A surface that mixes acidic, basic and nonpolar side chains poses a chemical problem: a binder must cover the nonpolar patches without burying polar groups unpartnered. The site on this acyl-CoA synthetase from Vibrio was such a surface, largely helical and flanked by strands and loops. The binder was an antibody Fv, numbered here sequentially along each chain. All structures and binding outcomes were predicted by computation, and none was measured.

Target sequence: MKKLALLTASIIMTSSAFASNITLTEQKNVDLGTFQSKEQALDAGFNLSESLQNMSSSELRAKLGLFTYTNVHDVNIDDSNVVIEEVAYARDDIQYRAILNVDYHFDAMRSND

Starting design: VH: QVQLQESGAELVRPGASVKLSCKASGYTITEYFMNWVKQRPGQGLEWIGNIYPLDGDINYNQKFKDKATLTVDKSSNTAYIQLSSPTSEDSAVYYCTRDGILPDYWGQGTTLTVSA VL: DIQLTQSPALMSASPGEKVTMTCSASSSVKSIYWYQQKPRSSPKPWIYLARILASGVPARFSGSGSGTSYSLTISSMEAEDAATYYCQQQYTKPRTFGGGTKLELK

This is the structural model for those sequences.
């Protein structure tokens, strides 16, 4: 019998499914500093976003700082957006802070602790 | 303070394999990609490849695939580049560089001279 | 491989002059990086992703461009800005550098 017929068959398969990969979803916020124009701030944010979209799973693991998880793989960018904040240091000194928000997911080894 | 300290200048004969080192301090070497870059006078800068020890990910510029071998010793926090069968064309300054999100760090460079 | 062509190869500027140098890619890249190198020193990261100044870089520096055409501008030349500037693309492997622009103080 490939499947256990007991009422715990799915539980046994789950319990005996070994250490397995789990999918984690996280967000990272990258502060890019301030710029003299909104266009420069947007460009900085989208340039970083485009760079991340072109990276391998290992490159993304490194960039996103996923070194504390075990057996990380299949790192994927799900979405991103650029947030612009106006910062007025004076009425005639307005700067634009760019923040890139990155949503991503990855597989990692489940801890059996 | 992050620092990359490269080994001292080397003088080697053609064909004698050589191994250059890059000792990292201020961070754990396995957490970031480490790149190697070659600079010859008049030839500019050339990317040799990089290594990410955590995933065992090693990428070579095809030009250097049969010349360079990149390794890392985790216990000494040191990256290495080994050059096989050196010729005069391998005489250059070799840099190690760490990829970061924003700030990067470069070693001071190692001058390799391959004398006839 | 994507080739990067920097122009001019050599230029001079007096203190206070505006300086502009260019980096042209053989095919579209998403962005580029700029490095400053002085004699007997390693290259230093200068501008990331075409626009982001590295830590400690004076505000007189700026970057612009997209696609195949990028530039680095110094709004007002200072003596310490005399150096060789390299552009680099990291969009495709192998990563490639431009041939450099040597900027001299006039």
């Amino acid at each position: 019998m490939k499947k256990l017929a007991l009422l715990t068959a799915s539980i046994i398969m789950t319990s005996s499914a070994f250490a397995s990969n789990i999918t984690l979803t996280e967000q990272k916020n990258v502060d890019l500093g301030t710029f003299q124009s909104k266009e420069q701030a947007l460009d900085a944010g989208f340039n970083l976003s485009e760079s991340l979209q072109n990276m391998s799973s290992s490159e993304l693991r490194a960039k996103l700082g996923l070194f504390t998880y075990t057996n990380v793989h299949d790192v994927n960018i799900d979405d991103s957006n650029v947030v612009i904040e106006e910062v007025a240091y004076a009425r005639d000194d307005i700067q634009y802070r760019a923040i890139l928000n990155v949503d991503y997911h990855f597989d990692a080894m489940r801890s059996n602790d | 303070q992050v620092q990359l300290q490269e080994s001292g200048a080397e003088l080697v004969r053609p064909g004698a394999s050589v191994k250059l080192s890059c000792k990292a301090s201020g961070y754990t070497i396995t957490e970031y990609f480490m790149n190697w870059v070659k600079q010859r006078p008049g030839q500019g800068l050339e990317w040799i490849g990089n290594i990410y020890p955590l995933d065992g990910d090693i990428n070579y510029n095809q030009k250097f695939k049969d010349k360079a071998t990149l390794t890392v010793d985790k216990s000494s926090n040191t990256a290495y580049i080994q050059l096989s069968s050196p010729t005069s064309e391998d005489s250059a300054v070799y840099y190690c560089t760490r990829d970061g999100i924003l700030p990067d760090y470069w070693g001071q460079g190692t001058t390799l001279t391959v004398s006839a | 491989d994507i080739q990067l062509t920097q122009s001019p190869a050599l230029m001079s500027a007096s203190p206070g002059e505006k300086v502009t140098m260019t980096c042209s890619a053989s095919s579209s890249v998403k962005s580029i990086y700029w490095y400053q190198q002085k004699p007997r020193s390693s290259p230093k990261p200068w501008i990331y992703l075409a626009r982001i100044l590295a830590s400690g870089v004076p505000a007189r520096f700026s970057g612009s461009g997209s696609g195949t055409s990028y530039s680095l501008t110094i709004s007002s030349m200072e003596a310490e800005d005399a150096a060789t500037y390299y552009c680099q693309q990291q969009y495709t492997k192998p990563r490639t550098f431009g041939g450099g622009t040597k900027l001299e103080l006039k």

In the starting model, the heavy-chain loops met the target from Ser58 to Lys63 and at Phe67, while the light-chain loops reached target Leu32, Glu59 and helical residues from Asp43 to Asn54. Each variant was compared with the reference, the best design up to that point.

There was reason to expect that light-chain Y91S, in CDR-L3, made binding weaker. Tyr91 had rested against target Asn54 and formed a backbone hydrogen bond to it. Serine only grazed target Glu59, and the antibody adopted a different pose, suggesting that the ring had helped seat this loop.

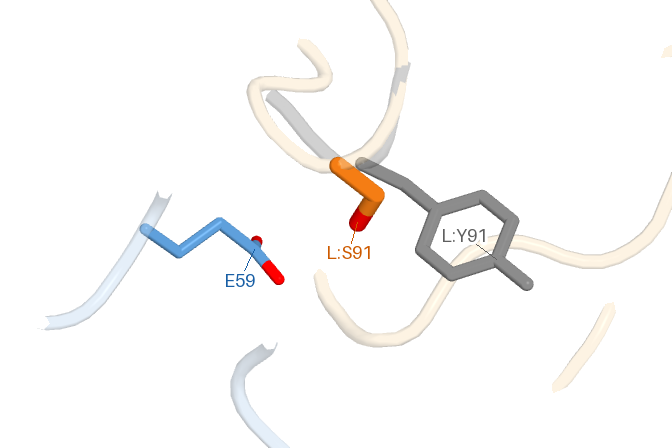
Light-chain Y91S near target Glu59, with the old binder laid onto the new pose, the old side chain gray, the new one orange and the target blue. Here and below, any dashes link polar atoms that lie close in one sampled model; the description keeps to bonds found in a majority of the models.

Heavy-chain L54A, when placed in CDR-H2 of the reference, shifted predicted binding very unfavorably. Leu54 had lain against target Arg61 and Phe67, whereas alanine scarcely reached Arg61. The pose moved, and a new salt bridge from heavy-chain Asp99 to target Lys63 apparently could not offset contacts lost by both chains.

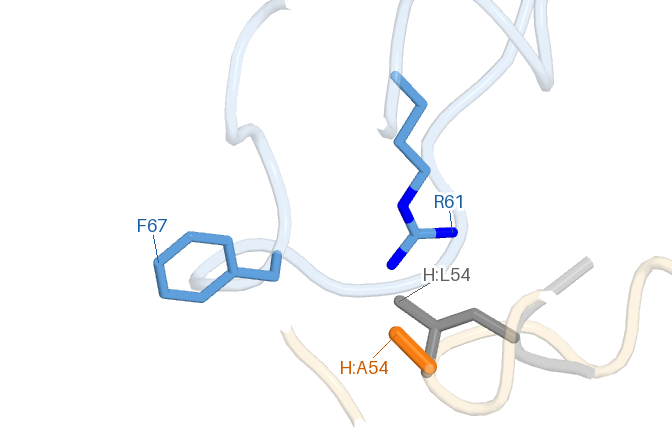
Heavy-chain L54A with target Arg61 and Phe67.

Heavy-chain E31Y, in CDR-H1, was modeled next, and it appeared to impair binding severely. Glu31 had packed against target Phe67. An aromatic ring might seem a natural partner for phenylalanine, but the variant could not be placed reliably on the target, so no contacts explained the loss.

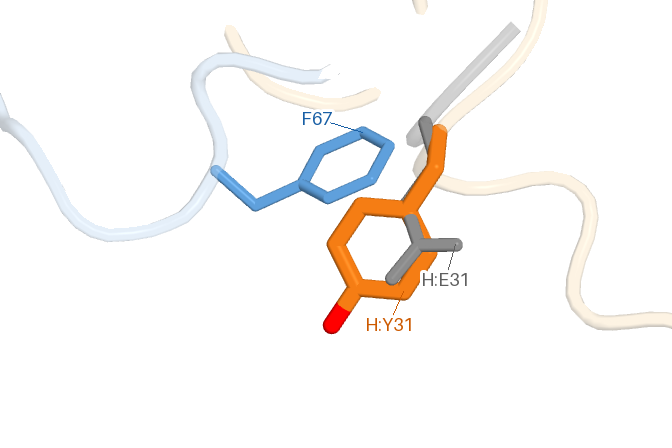
Heavy-chain E31Y with target Phe67.

Where heavy-chain I101L was made, in CDR-H3, predicted affinity climbed. Ile101 had contacted target Lys63; leucine kept that contact and added Val30 on a target strand. Moving the branch one carbon outward probably let an equally hydrophobic side chain reach more nonpolar surface. This variant became the reference.

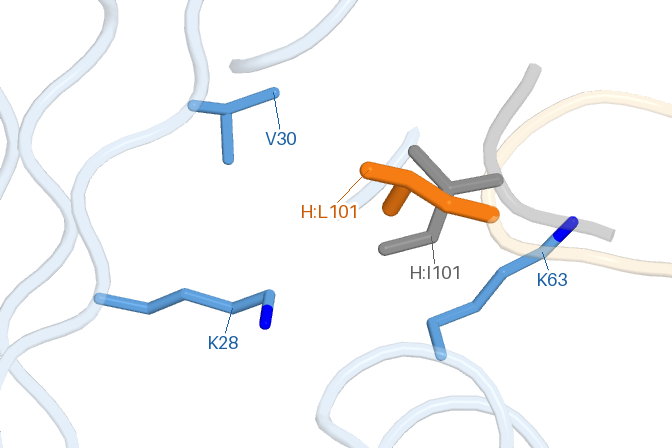
Heavy-chain I101L with target Lys28, Val30 and Lys63.

Heavy-chain F33S, in CDR-H1, was predicted to be affinity-lowering. The phenyl ring had spanned target Ser58, Glu59 and Ala62, about one helical turn, but serine merely brushed Ala62. The antibody slid, taking heavy-chain Leu54 from target Arg61 and Phe67 to Thr68 and Thr70, as though the ring had held it in register.

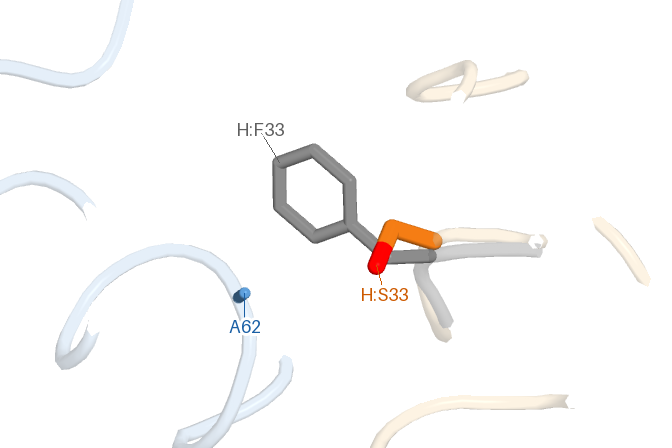
Heavy-chain F33S near target Ala62, with the old binder laid onto the new pose.

The heavy-chain Y52K variant, altered in CDR-H2, was expected to bind far more weakly than the reference. Tyr52 had covered target Ser58, Arg61 and Ala62. In a different pose, lysine touched target Phe67 and lay near Arg61, probably adding repulsion between positive charges to the cost of losing the ring.

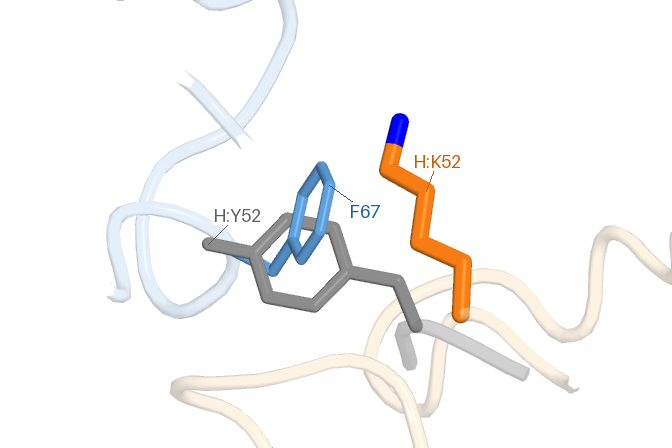
Heavy-chain Y52K near target Phe67, with the old binder laid onto the new pose.

There were grounds to expect that heavy-chain Y52F made binding much weaker. Of the tyrosine's target partners, phenylalanine retained only Arg61, and the shifted pose separated light-chain Leu49 from target Asn47. A ring alone was thus insufficient. The hydroxyl's polarity may have mattered, although no hydrogen bond from it had been evident.

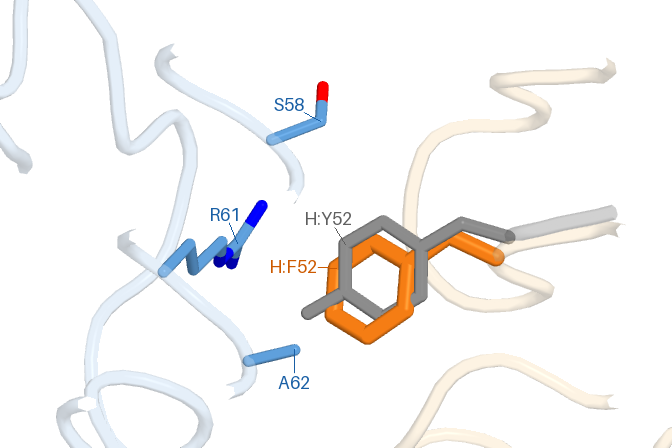
Heavy-chain Y52F with target Ser58, Arg61 and Ala62.

Placed in CDR-L1 of the reference, light-chain Y33T shifted predicted binding sharply for the worse. Tyr33 had made only glancing contact with target Ser51, yet the threonine variant yielded no dependable pose. So slight a contact did not explain the result; perhaps the ring supported neighboring antibody loops.

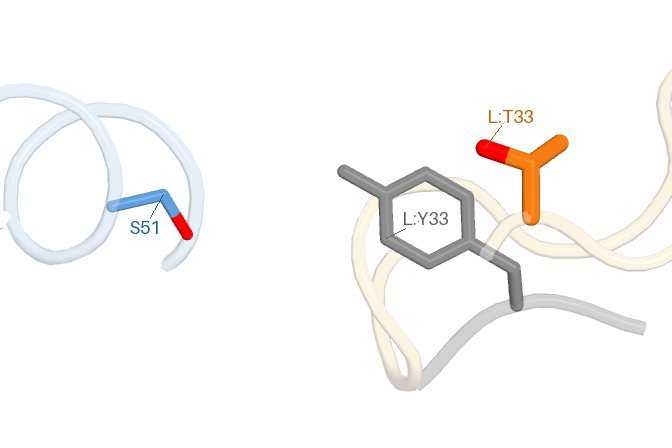
Light-chain Y33T with target Ser51.

Heavy-chain L54A was modeled again, now alongside I101L, and appeared to impair binding greatly. Leucine's packing against target Arg61 and Phe67 disappeared, and alanine found no lasting partner. Losses in both backgrounds suggested that a methyl group was too short to bridge the target's helix and loop.

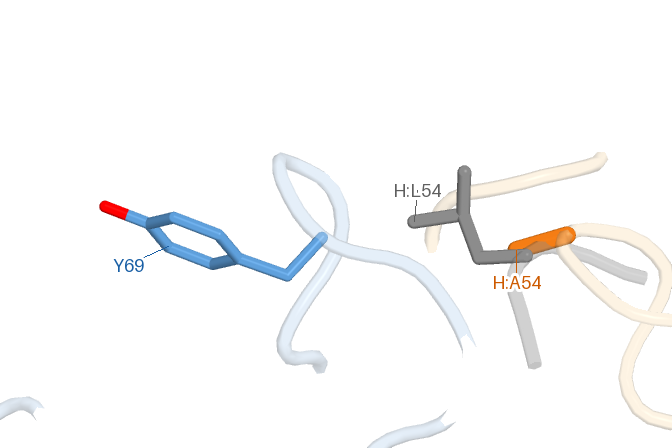
Heavy-chain L54A near target Tyr69, with the old binder laid onto the new pose.

Where light-chain K93E was made, in CDR-L3, computed affinity fell steeply. Lys93 had formed a salt bridge with target Glu59, while glutamate, presumably repelled, held no persistent contact. The pose shifted and heavy-chain Phe33 left target Ser58 and Glu59. New hydrogen bonds from heavy-chain Tyr52 to the target backbone did not appear to compensate.

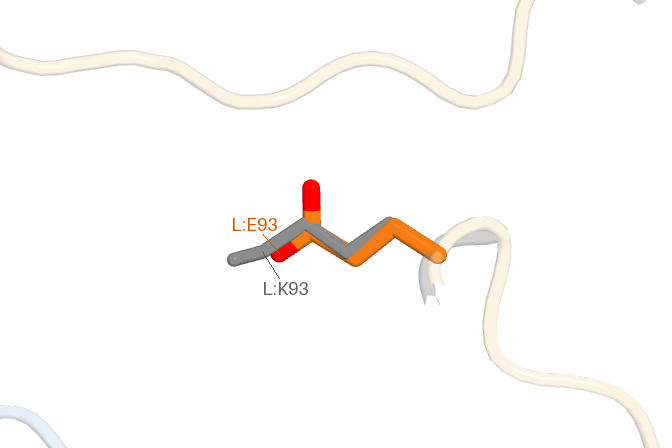
Light-chain K93E, with the old binder laid onto the new pose.

Light-chain L49Q, in CDR-L2, was predicted to be strongly affinity-lowering. Leu49 had nestled against target Asn47 and Leu48, with a backbone hydrogen bond to Asn47. Glutamine kept Leu48 and hydrogen-bonded to target Ser51, but gave up Asn47, and light-chain Tyr91 lost its bond to target Asn54. The new polar contact seemed a poor exchange for the leucine's fit.

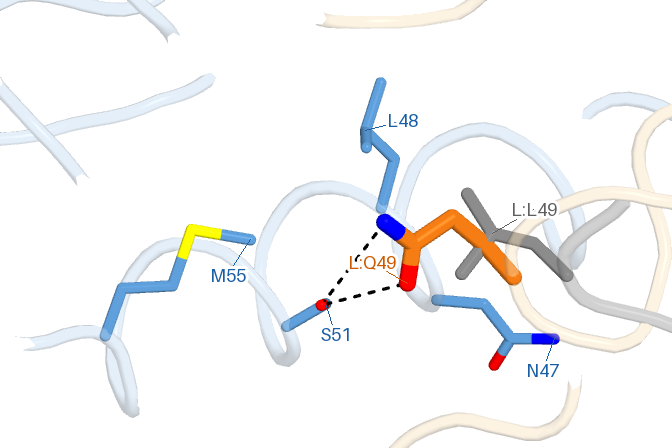
Light-chain L49Q with target Asn47, Leu48, Ser51 and Met55.

The light-chain S31A variant, altered in CDR-L1, was expected to bind more strongly than the reference. Serine had hardly met target Asn47, whereas alanine settled against it. A methyl group is cheaper to remove from water than a hydroxyl, which may have favored the closer fit. The new reference carried this substitution with heavy-chain I101L.

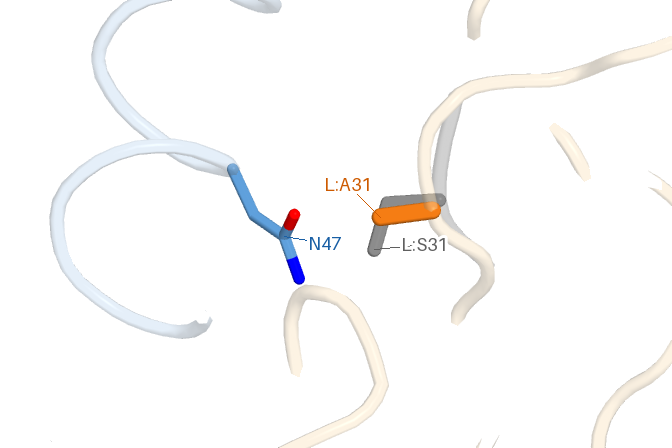
Light-chain S31A with target Asn47.

There was reason to expect that light-chain I52V, in CDR-L2, made binding neither appreciably stronger nor weaker. Ile52 had contacted target Leu32, Phe35 and Ala44. The shorter valine lost Ala44 but apparently covered enough of this nonpolar patch. The reference retained isoleucine.

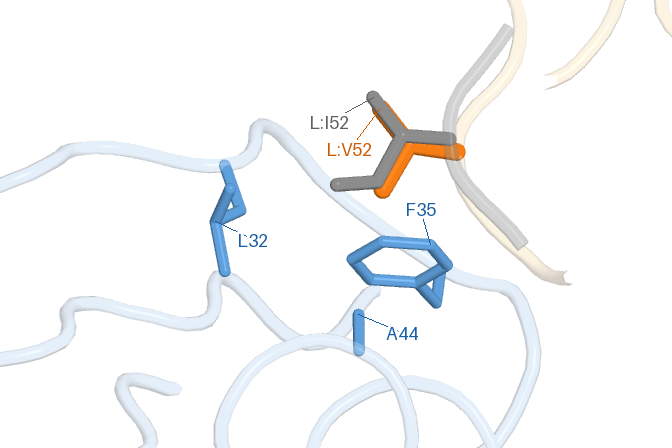
Light-chain I52V with target Leu32, Phe35 and Ala44.

Heavy-chain Y52D, when placed in the reference, left predicted binding about where it was. Aspartate traded the tyrosine's packing against target Ser58, Arg61 and Ala62 for a salt bridge with Arg61. Heavy-chain Leu54 and Asp55 also lost their contacts with target Phe67 and Ser58, respectively. The charge pair plausibly balanced these losses, and tyrosine was kept.

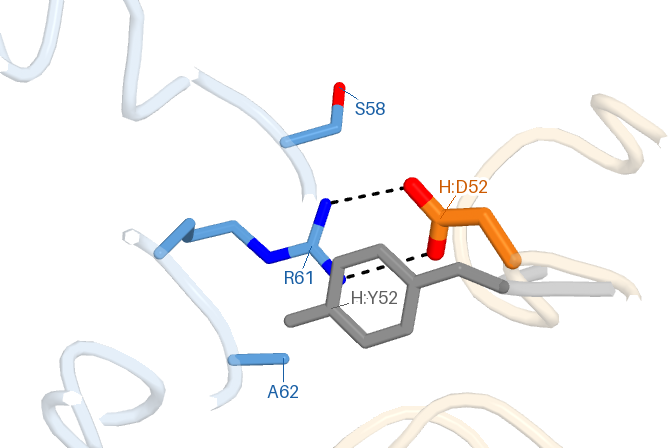
Heavy-chain Y52D with target Ser58, Arg61 and Ala62.

When heavy-chain Y52Q was modeled, it appeared to impair binding severely. Glutamine only skimmed target Arg61 and Phe67, and the displaced antibody lost packing through heavy-chain Phe33 and Leu54. Polarity alone seemed inadequate without either the tyrosine's broad contact or the aspartate's complementary charge.

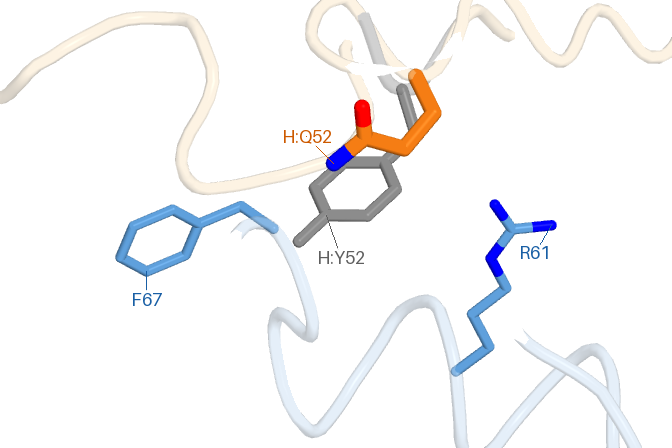
Heavy-chain Y52Q near target Arg61 and Phe67, with the old binder laid onto the new pose.

Where heavy-chain P103T was made, in CDR-H3, predicted affinity rose. Neither proline nor threonine consistently touched the target, so the effect was probably indirect, perhaps through release of proline's backbone constraint. Heavy-chain Leu101 exchanged target Lys63 for Lys28, light-chain Leu49 gained target Ser51, and light-chain Ile52 lost target Phe35. The substitution was carried forward.

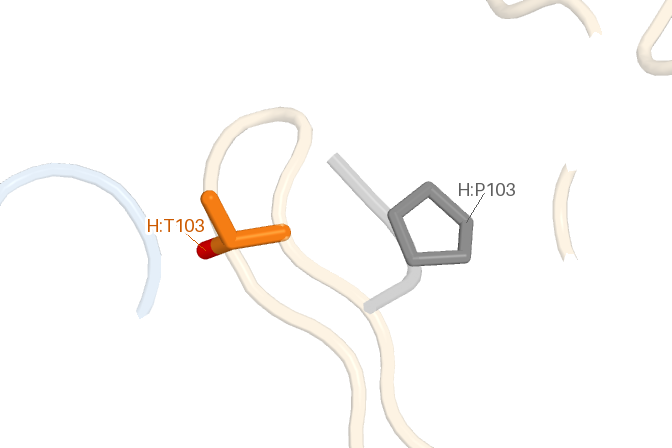
Heavy-chain P103T, with the old binder laid onto the new pose.

The best design overall combined heavy-chain I101L and P103T with light-chain S31A. It was predicted to bind far better than the starting design, through a confidently modeled interface.

Final design: VH: QVQLQESGAELVRPGASVKLSCKASGYTITEYFMNWVKQRPGQGLEWIGNIYPLDGDINYNQKFKDKATLTVDKSSNTAYIQLSSPTSEDSAVYYCTRDGLLTDYWGQGTTLTVSA VL: DIQLTQSPALMSASPGEKVTMTCSASSSVKAIYWYQQKPRSSPKPWIYLARILASGVPARFSGSGSGTSYSLTISSMEAEDAATYYCQQQYTKPRTFGGGTKLELK

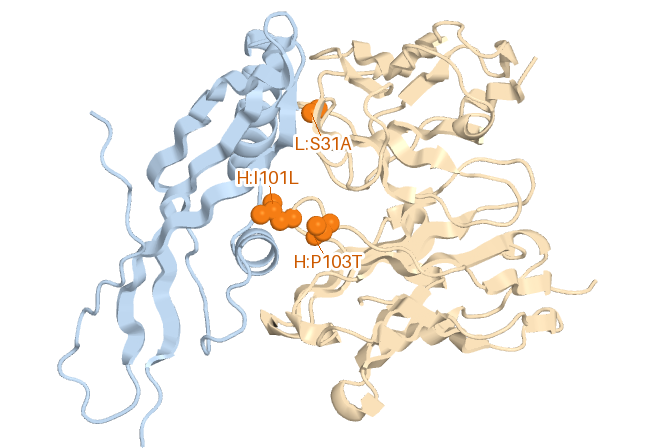
The whole final complex, with the target pale blue, the binder pale orange and side chains that differ from the start as orange spheres.

Against the target's Ser58 to Ala62 helical segment and nearby Phe67, the predictions favored substantial heavy-chain side chains: aromatic Phe33, aliphatic Leu54 and Tyr52, for which only aspartate was a comparable replacement among those tried. Hydrophobic light-chain Leu49 suited target Asn47 and Leu48, with small Ala31 alongside, while isoleucine or valine served at light-chain position 52. In the heavy chain, Leu101 was favored for reaching target Val30, with threonine preferred to proline at 103.

The favored design also paired opposite charges, light-chain Lys93 with target Glu59, light-chain Arg51 with target Asp43 and heavy-chain Asp55 with target Arg61, though only the first pair was probed by substitution. The predictions argued against cutting large packing residues down to alanine or serine, putting glutamine at light-chain 49, setting like charges beside target Glu59 or Arg61, and treating heavy-chain Glu31 or light-chain Tyr33 as dispensable because their contacts looked modest.